# Shaping a minibinder against Cas2

Cas2 is a bacterial CRISPR-associated endoribonuclease. The site considered here spans a stretch of beta strands, two helices and the neighboring loops.

Target sequence: MRVFVFFDLPIDTAAQRKEYRLFRKYLVKEGYLMLQESVYAKLVVNDAQAGAAINRLRQHRPPSGLVQVLKVTEKQFATMEFITGARQSHDELDTLEGFVVL

The binder has 93 residues and meets Cas2 mainly through its third and fourth helices.

Starting sequence: SEEEARKEFLKYVKDNEHHLDGEGKEILKGIEKARLETEDKMAKRLYAILARLLVNSVRNVRKSGDDSGLPYIYKQVRPLKAYIKEQALKRAQ

Co-folded model of the target and the binder:
């Protein structure tokens, strides 16, 4: 099974951008791999390991923003479809030329 | 479909492999070899996803200007590659 982490953290200030980088580094150190911008997934072999990973995540939550978790089965993960957008999202702010209201 | 995922994998990997260092490139070659060799459809999809996760994660870490995260990525990807093979062998039994 996989533990998915979705996050939307503020990046308007230097302190917020630092917290964003620290949270991404934390996820990488914990064995999460980036599926796409702000979406990370970790392999866990059972519910006990999933619970431990989520509990550690609660203890390392960023000071602000949104962080969500979802457990998925290995079959659900393996059958993930790429409908469009083979390109990875940028890791910086939104493009200045392509104004996008999110 | 499996064909669409494979085409997307090859294109994405080719377009982004330049972000990998020597170790990353060797791991990616091993994943591609394993994907081509297996007859297990789920394993082929998982290898394609793993290759994408490898490239995404390395690219993201290197954008920070600090390669200290790369060992953590490789430490996670290598066991995942082995895990995919083990699960495919179990399904064949």
């Amino acid at each position: 099974m996989r533990v998915f982490v979705f996050f939307d953290l503020p990046i308007d200030t230097a302190a917020q951008r630092k917290e964003y980088r620290l949270f991404r580094k934390y996820l990488v150190k914990e064995g999460y791999l980036m599926l796409q911008e702000s979406v990370y997934a970790k392999l866990v072999v059972n519910d006990a390991q999933a619970g431990a990973a989520i509990n550690r995540l609660r203890q390392h939550r960023p000071p602000s923003g949104l962080v969500q978790v979802l457990k998925v089965t290995e079959k659900q993960f393996a059958t993930m479809e790429f409908i469009t957008g083979a390109r990875q999202s940028h890791d910086e702010l939104d493009t200045l030329e392509g104004f996008v209201v999110l | 479909s499996e064909e669409e995922a494979r085409k997307e994998f090859l294109k994405y990997v080719k377009d982004n492999e330049h972000h990998l260092d020597g170790e990353g490139k060797e791991i990616l070659k091993g994943i591609e070899k394993a994907r081509l060799e297996t007859e297990d459809k789920m394993a082929k999809r998982l290898y394609a996803i793993l290759a994408r996760l490898l490239v995404n994660s390395v690219r993201n870490v290197r954008k920070s200007g600090d390669d200290s995260g790369l060992p953590y990525i490789y430490k996670q990807v290598r066991p995942l590659k082995a895990y995919i093979k083990e699960q495919a062998l179990k399904r064949a039994q």

Every structure and outcome below is a computed prediction, and none comes from an experiment. Each variant is compared with the best design so far, called the parent sequence, and its mutations carry forward only if it ranks higher.

## Helices 3 and 4 along the target's strands

Binder N60, in helix 3, hydrogen-bonds to target R24 and Y40 and rests against M34. Does N60→R weaken binding?

Result: Yes, it is predicted to. The variant has no reliable modelled pose. Arginine may be a poor neighbor for the positively charged R24 of Cas2.

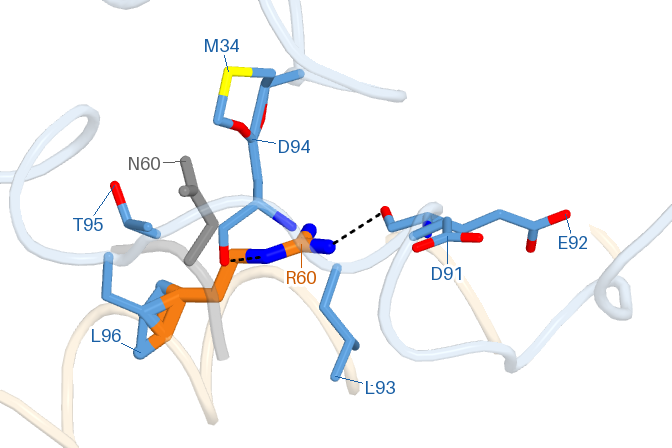
N60→R, with the old side chain in gray, the new one in orange, and target residues including M34, D91 and D94 in blue. The close-ups each come from a single predicted structure, whose polar contacts are dashed; the discussion ignores those that don't recur across predictions.

Binder L80, in helix 4, lies against target L43. How does L80→D rate as a change to binding?

Result: Most likely harmful, according to the prediction. No convincing complex forms, plausibly because a charged carboxylate is costly to bury against leucine.

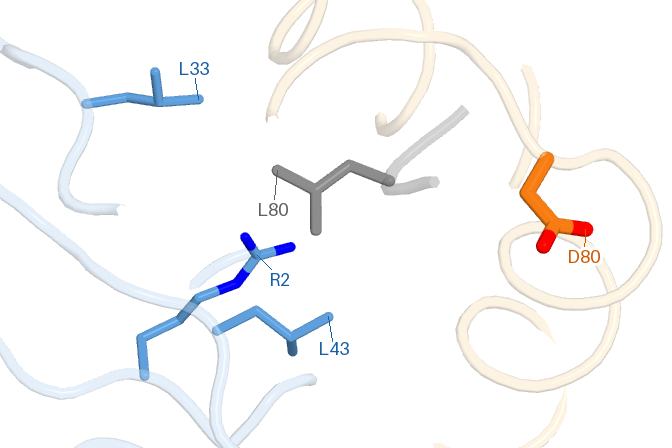
L80→D, overlaid on the parent's pose, with target R2, L33 and L43.

Binder S68, also in helix 4, has no lasting contact with Cas2. Is S68→E tolerated without loss of affinity?

Result: No, predicted affinity falls. The binder's placement becomes uncertain, and the contacts do not explain why.

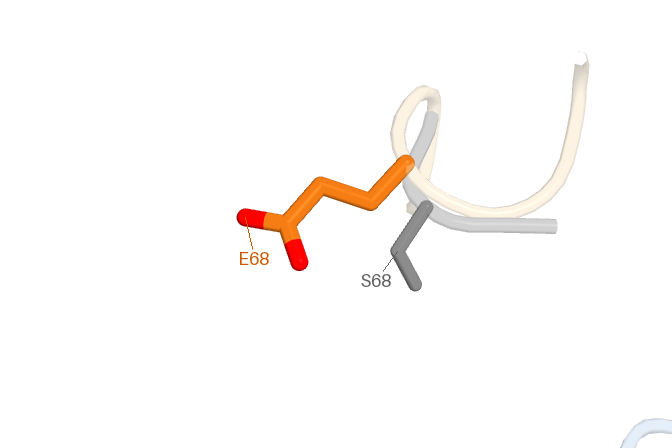
S68→E, overlaid on the parent's pose, with no target residue near enough to draw.

Farther along helix 4, binder Y83 touches target L43. How does Y83→F change binding?

Result: It erodes predicted binding, leaving no dependable pose. Only the hydroxyl is removed, which suggests that the ring's polar tip matters, though the contact with L43 cannot account for that.

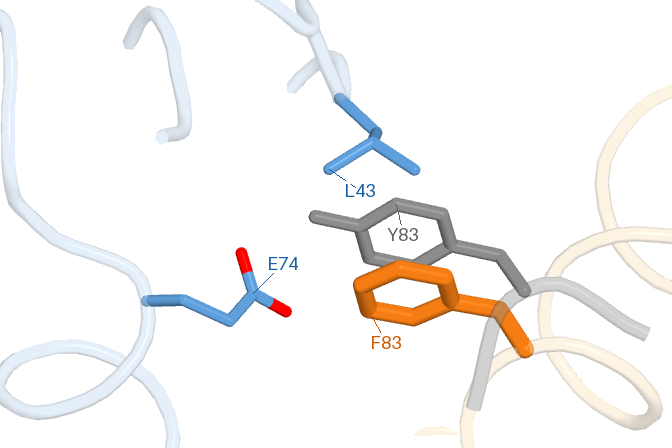
Y83→F beside target L43 and E74.

## Helix 3 from the F77 patch to the strands

Binder L46 sits against target F77 and A78. Compared with the parent sequence, does L46→G improve binding?

Result: No, modelled binding declines. The binder cannot be placed with confidence. Glycine offers no side chain to this nonpolar patch and tends to loosen helices, and either effect could contribute.

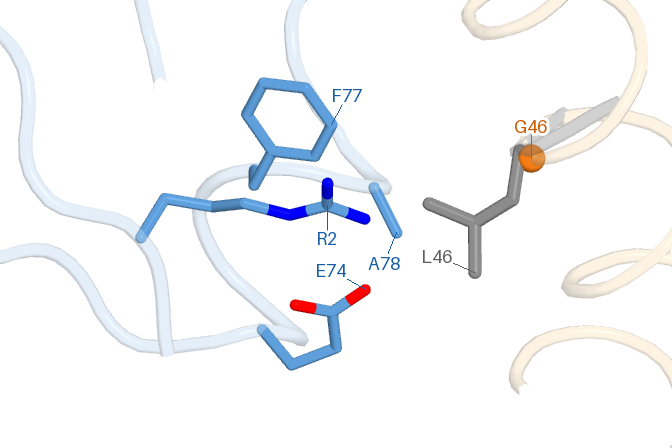
L46→G, overlaid on the parent's pose, near target E74, F77 and A78.

One turn along, binder I49 nestles among target F77, A78 and M80. Is the I49→F variant predicted to be the better binder?

Result: No, it is predicted to be worse, with no clear docking arrangement. Phenylalanine is still hydrophobic, so the trouble may lie in its larger, flatter shape.

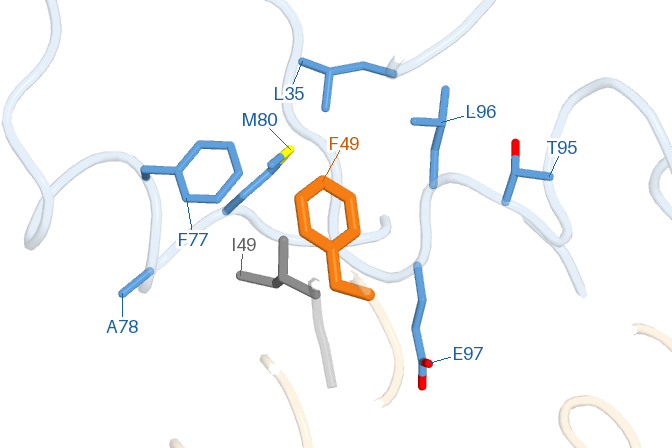
I49→F with target residues including L35, F77, A78 and M80.

Binder I49 now changes together with Y12, which grazes target A86 from helix 1, and K63, a helix 3 residue with no regular target partner. Do Y12→M, I49→L and K63→A weaken binding?

Result: Yes, computed binding is weaker, and the pose is unresolved. Position 49 may prefer isoleucine's particular branching, but any of the three mutations could be responsible.

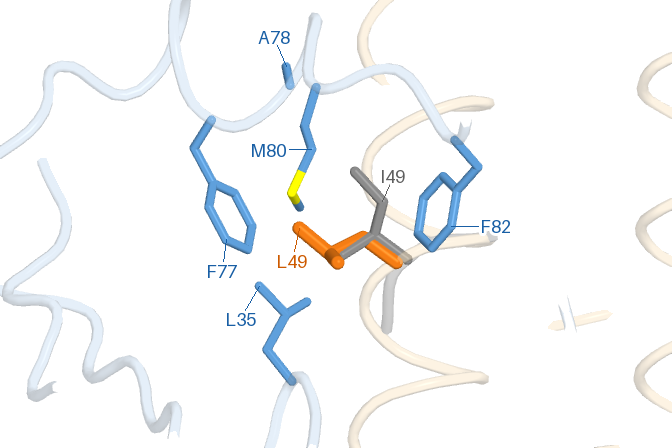
I49→L, overlaid on the parent's pose, with target L35, F77, A78, M80 and F82.

Along helix 3, binder L46 meets target F77 and A78, binder L53 meets target L33 and L35, and binder N60 reaches target R24, M34 and Y40. How does the combination of L46→M, L53→A and N60→Q rate?

Result: Most likely beneficial, by prediction, and this variant becomes the parent sequence. In a shifted pose, binder M46 keeps both partners, while the smaller A53 touches only target L33. Binder Q60 lies against target R24 and M34 and hydrogen-bonds to R24 and E97.

Elsewhere, binder A5 and R6 gain contacts with target T84 and F82, respectively, and binder E2 approaches the like-charged target E81. Binder M42 and I49 let go of target A78, and binder R52 leaves F82. Less bulk at 53 and a longer reach at 60 may let the helix settle differently, but no single mutation can take the credit.

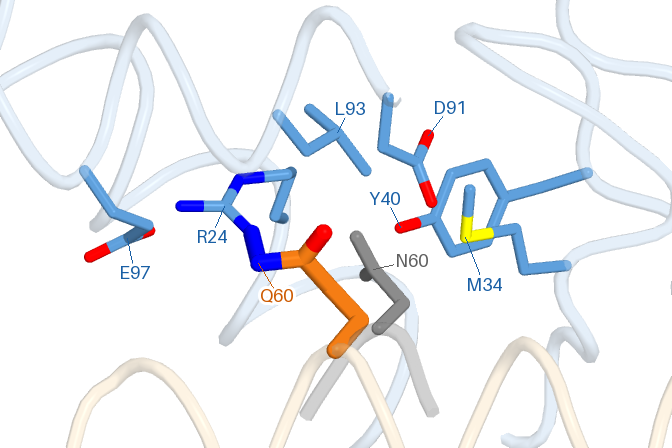
N60→Q with target residues including R24, M34, Y40 and E97.

## The end of helix 3 and the target's basic helix

Binder Q60 now uses its neutral amide to bond with both target R24 and E97, while touching M34. Is Q60→R tolerated without loss of affinity?

Result: No, predicted affinity drops sharply, and no trustworthy pose emerges. Positive charge beside target R24 is again a likely cause.

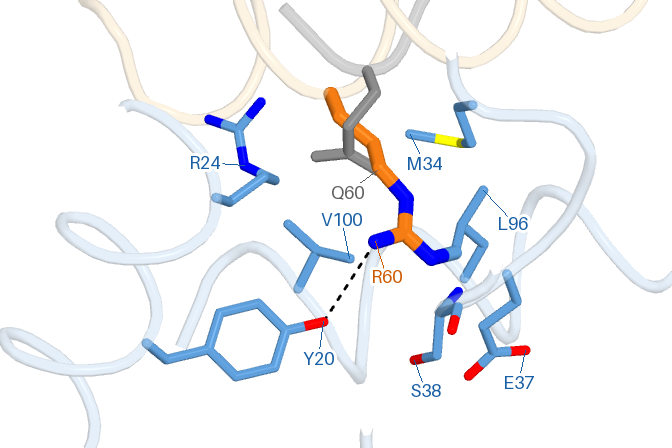
Q60→R with target residues including Y20, R24, M34 and E37.

A turn farther on, binder S64 makes no consistent contact with Cas2. What does S64→D do to binding?

Result: It greatly boosts predicted binding, and D64 joins the parent sequence. The aspartate rests against target R21 and forms a salt bridge with R24. Matching their positive charge probably drives the gain. Meanwhile, binder R59 trades a salt bridge with target D94 for contact with F99, and binder E8 and F9 lose hydrogen bonds to the target backbone at A86 and G85.

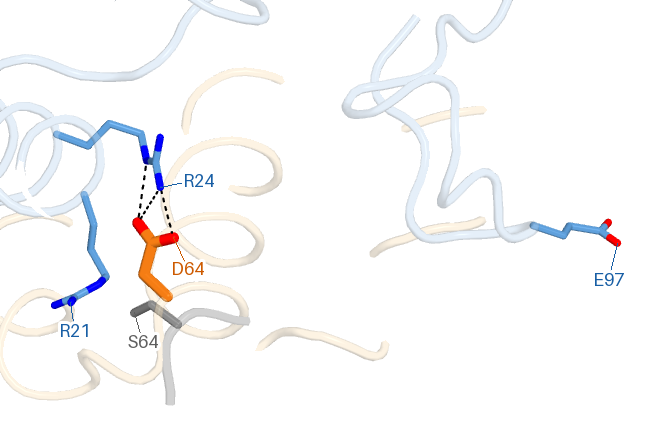
S64→D with target R21, R24 and E97.

Binder D64 thus engages two target arginines, R21 and R24. Does D64→W improve on the parent sequence?

Result: No, modelled binding declines steeply. The pose shifts and tryptophan leans on target R24 and K25. Binder R45 gains a hydrogen bond to the backbone of target T79, while binder R59 leaves F99. The added bulk apparently cannot replace the salt bridge.

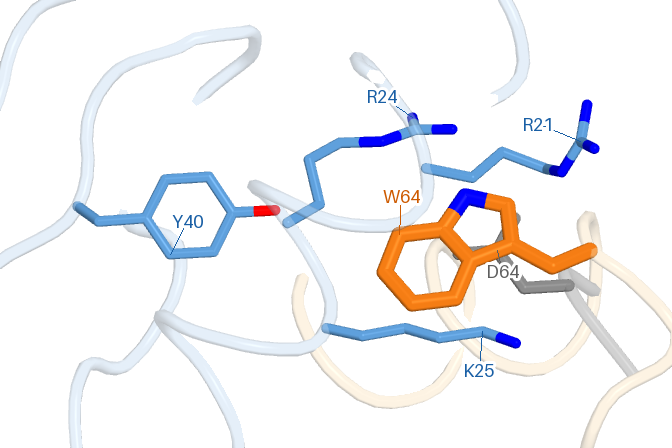
D64→W with target R21, R24, K25 and Y40.

## The rim around target A78 and F82

In helix 1, binder A5 touches target F82 and T84. Is the A5→L variant predicted to be the better binder?

Result: No, the two are predicted to be comparable, so A5 stays. The pose shifts, leucine contacts only target F82, and binder R59 parts from F99. Extra hydrophobic surface seems to buy little here.

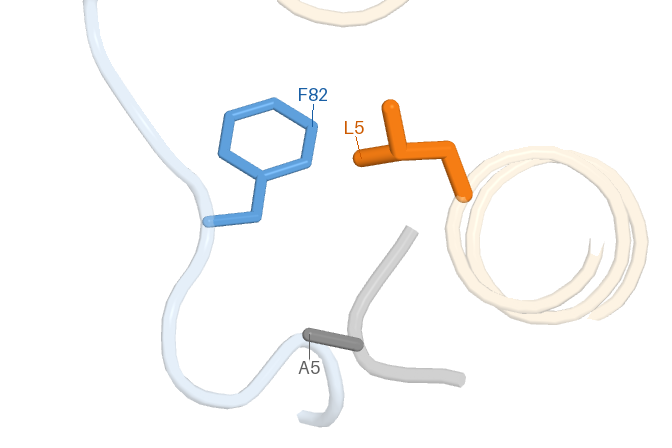
A5→L beside target F82, with the parent overlaid on the variant's pose.

In the current parent sequence, binder M42 of helix 3 rests on target A78. Does M42→S weaken binding?

Result: No, it strengthens predicted binding, and S42 is carried forward. Serine has no stable target contact. As the pose shifts, binder A5, E8 and R59 also lose touch with target F82, G85 and F99, respectively. These losses do not explain the gain, though a smaller residue might let the binder seat more comfortably.

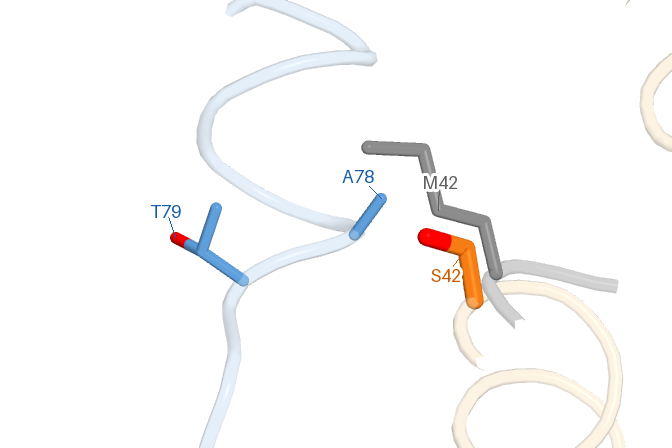
M42→S near target A78 and T79.

## Facing target R24 and the strands

With S42 in place, binder Q60 still lies against target R24 and M34, though without its earlier hydrogen bonds. How does Q60→R rate in this setting?

Result: Most likely very harmful, the prediction says. In a shifted pose, arginine keeps both contacts and forms a salt bridge with target E37, but its charge sits close to R24. Binder I49 loses target F77, and binder R45 replaces R52 against target F82. Repulsion and disturbed packing probably outweigh the new bridge.

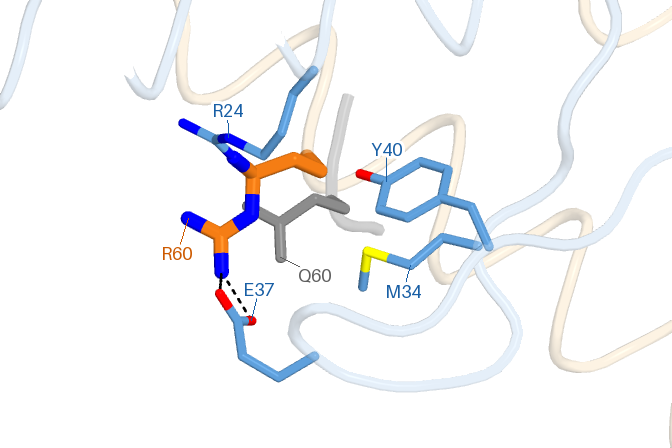
Q60→R with target R24, M34, E37 and Y40.

Binder A53 touches target L33, binder Q60 meets target R24 and M34, and binder L80 covers target L43. Are A53→L, Q60→R and L80→D tolerated together?

Result: No, much of the expected affinity is lost, and the complex has no well-defined pose. Q60→R and L80→D each ranked worse alone, so this says little about restoring leucine at 53.

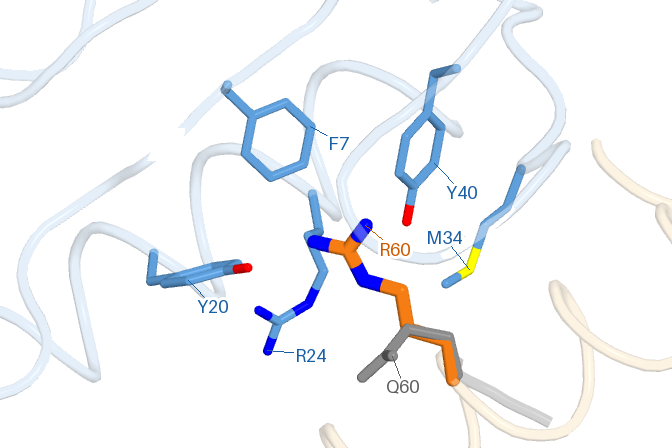
Q60→R, overlaid on the parent's pose, with target residues including R24, M34 and Y40.

An uncharged aromatic ring can also take the place of binder Q60 against target R24 and M34. How does Q60→Y change binding?

Result: It erodes predicted binding. Tyrosine keeps both partners. Binder A5 and R6 pick up target F82, and A5 also reaches T84, while binder R52 loses F82. Since tyrosine is neutral, size or shape probably matters at position 60 as well as charge.

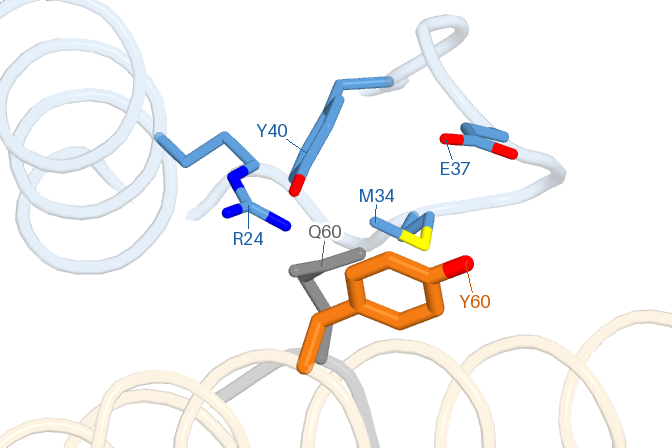
Q60→Y with target R24, M34, E37 and Y40.

## The whole interface

The best design carries M42→S, L46→M, L53→A, N60→Q and S64→D. It is predicted to bind far better than the starting sequence, and its interface is modelled with confidence.

Final sequence: SEEEARKEFLKYVKDNEHHLDGEGKEILKGIEKARLETEDKSAKRMYAILARALVNSVRQVRKDGDDSGLPYIYKQVRPLKAYIKEQALKRAQ

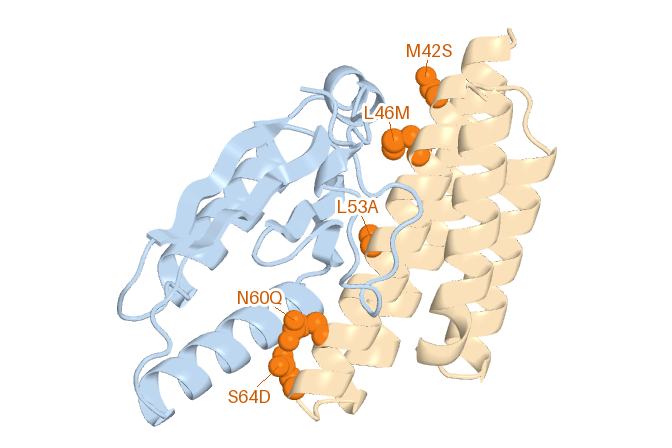
The final complex, with Cas2 in pale blue, the binder in pale orange, and side chains that differ from the start as orange spheres.

The predictions favor a hydrophobic center built from moderately sized side chains. On helix 3, binder M46 and I49 cover the target patch of F77, A78, M80 and F82, while binder A53 meets target L33. On helix 4, binder Y72, V77, L80 and Y83 cover target V28, L33 and L43. Binder R52, N56 and S57 add hydrogen bonds to the target backbone, although no variant tests them.

Opposite target R21 and R24, the predictions favor a negative charge at binder position 64, the clearest single gain, and a neutral amide at 60. They also prefer serine to methionine at 42, while leucine at 5 adds nothing.

They argue against arginine or tyrosine at binder position 60, tryptophan in place of D64, glycine at 46, phenylalanine at 49 or 83, glutamate at 68 and aspartate at 80. Negative charge appears to pay where it meets the target's arginines, while the hydrophobic patches call for closely fitting nonpolar partners.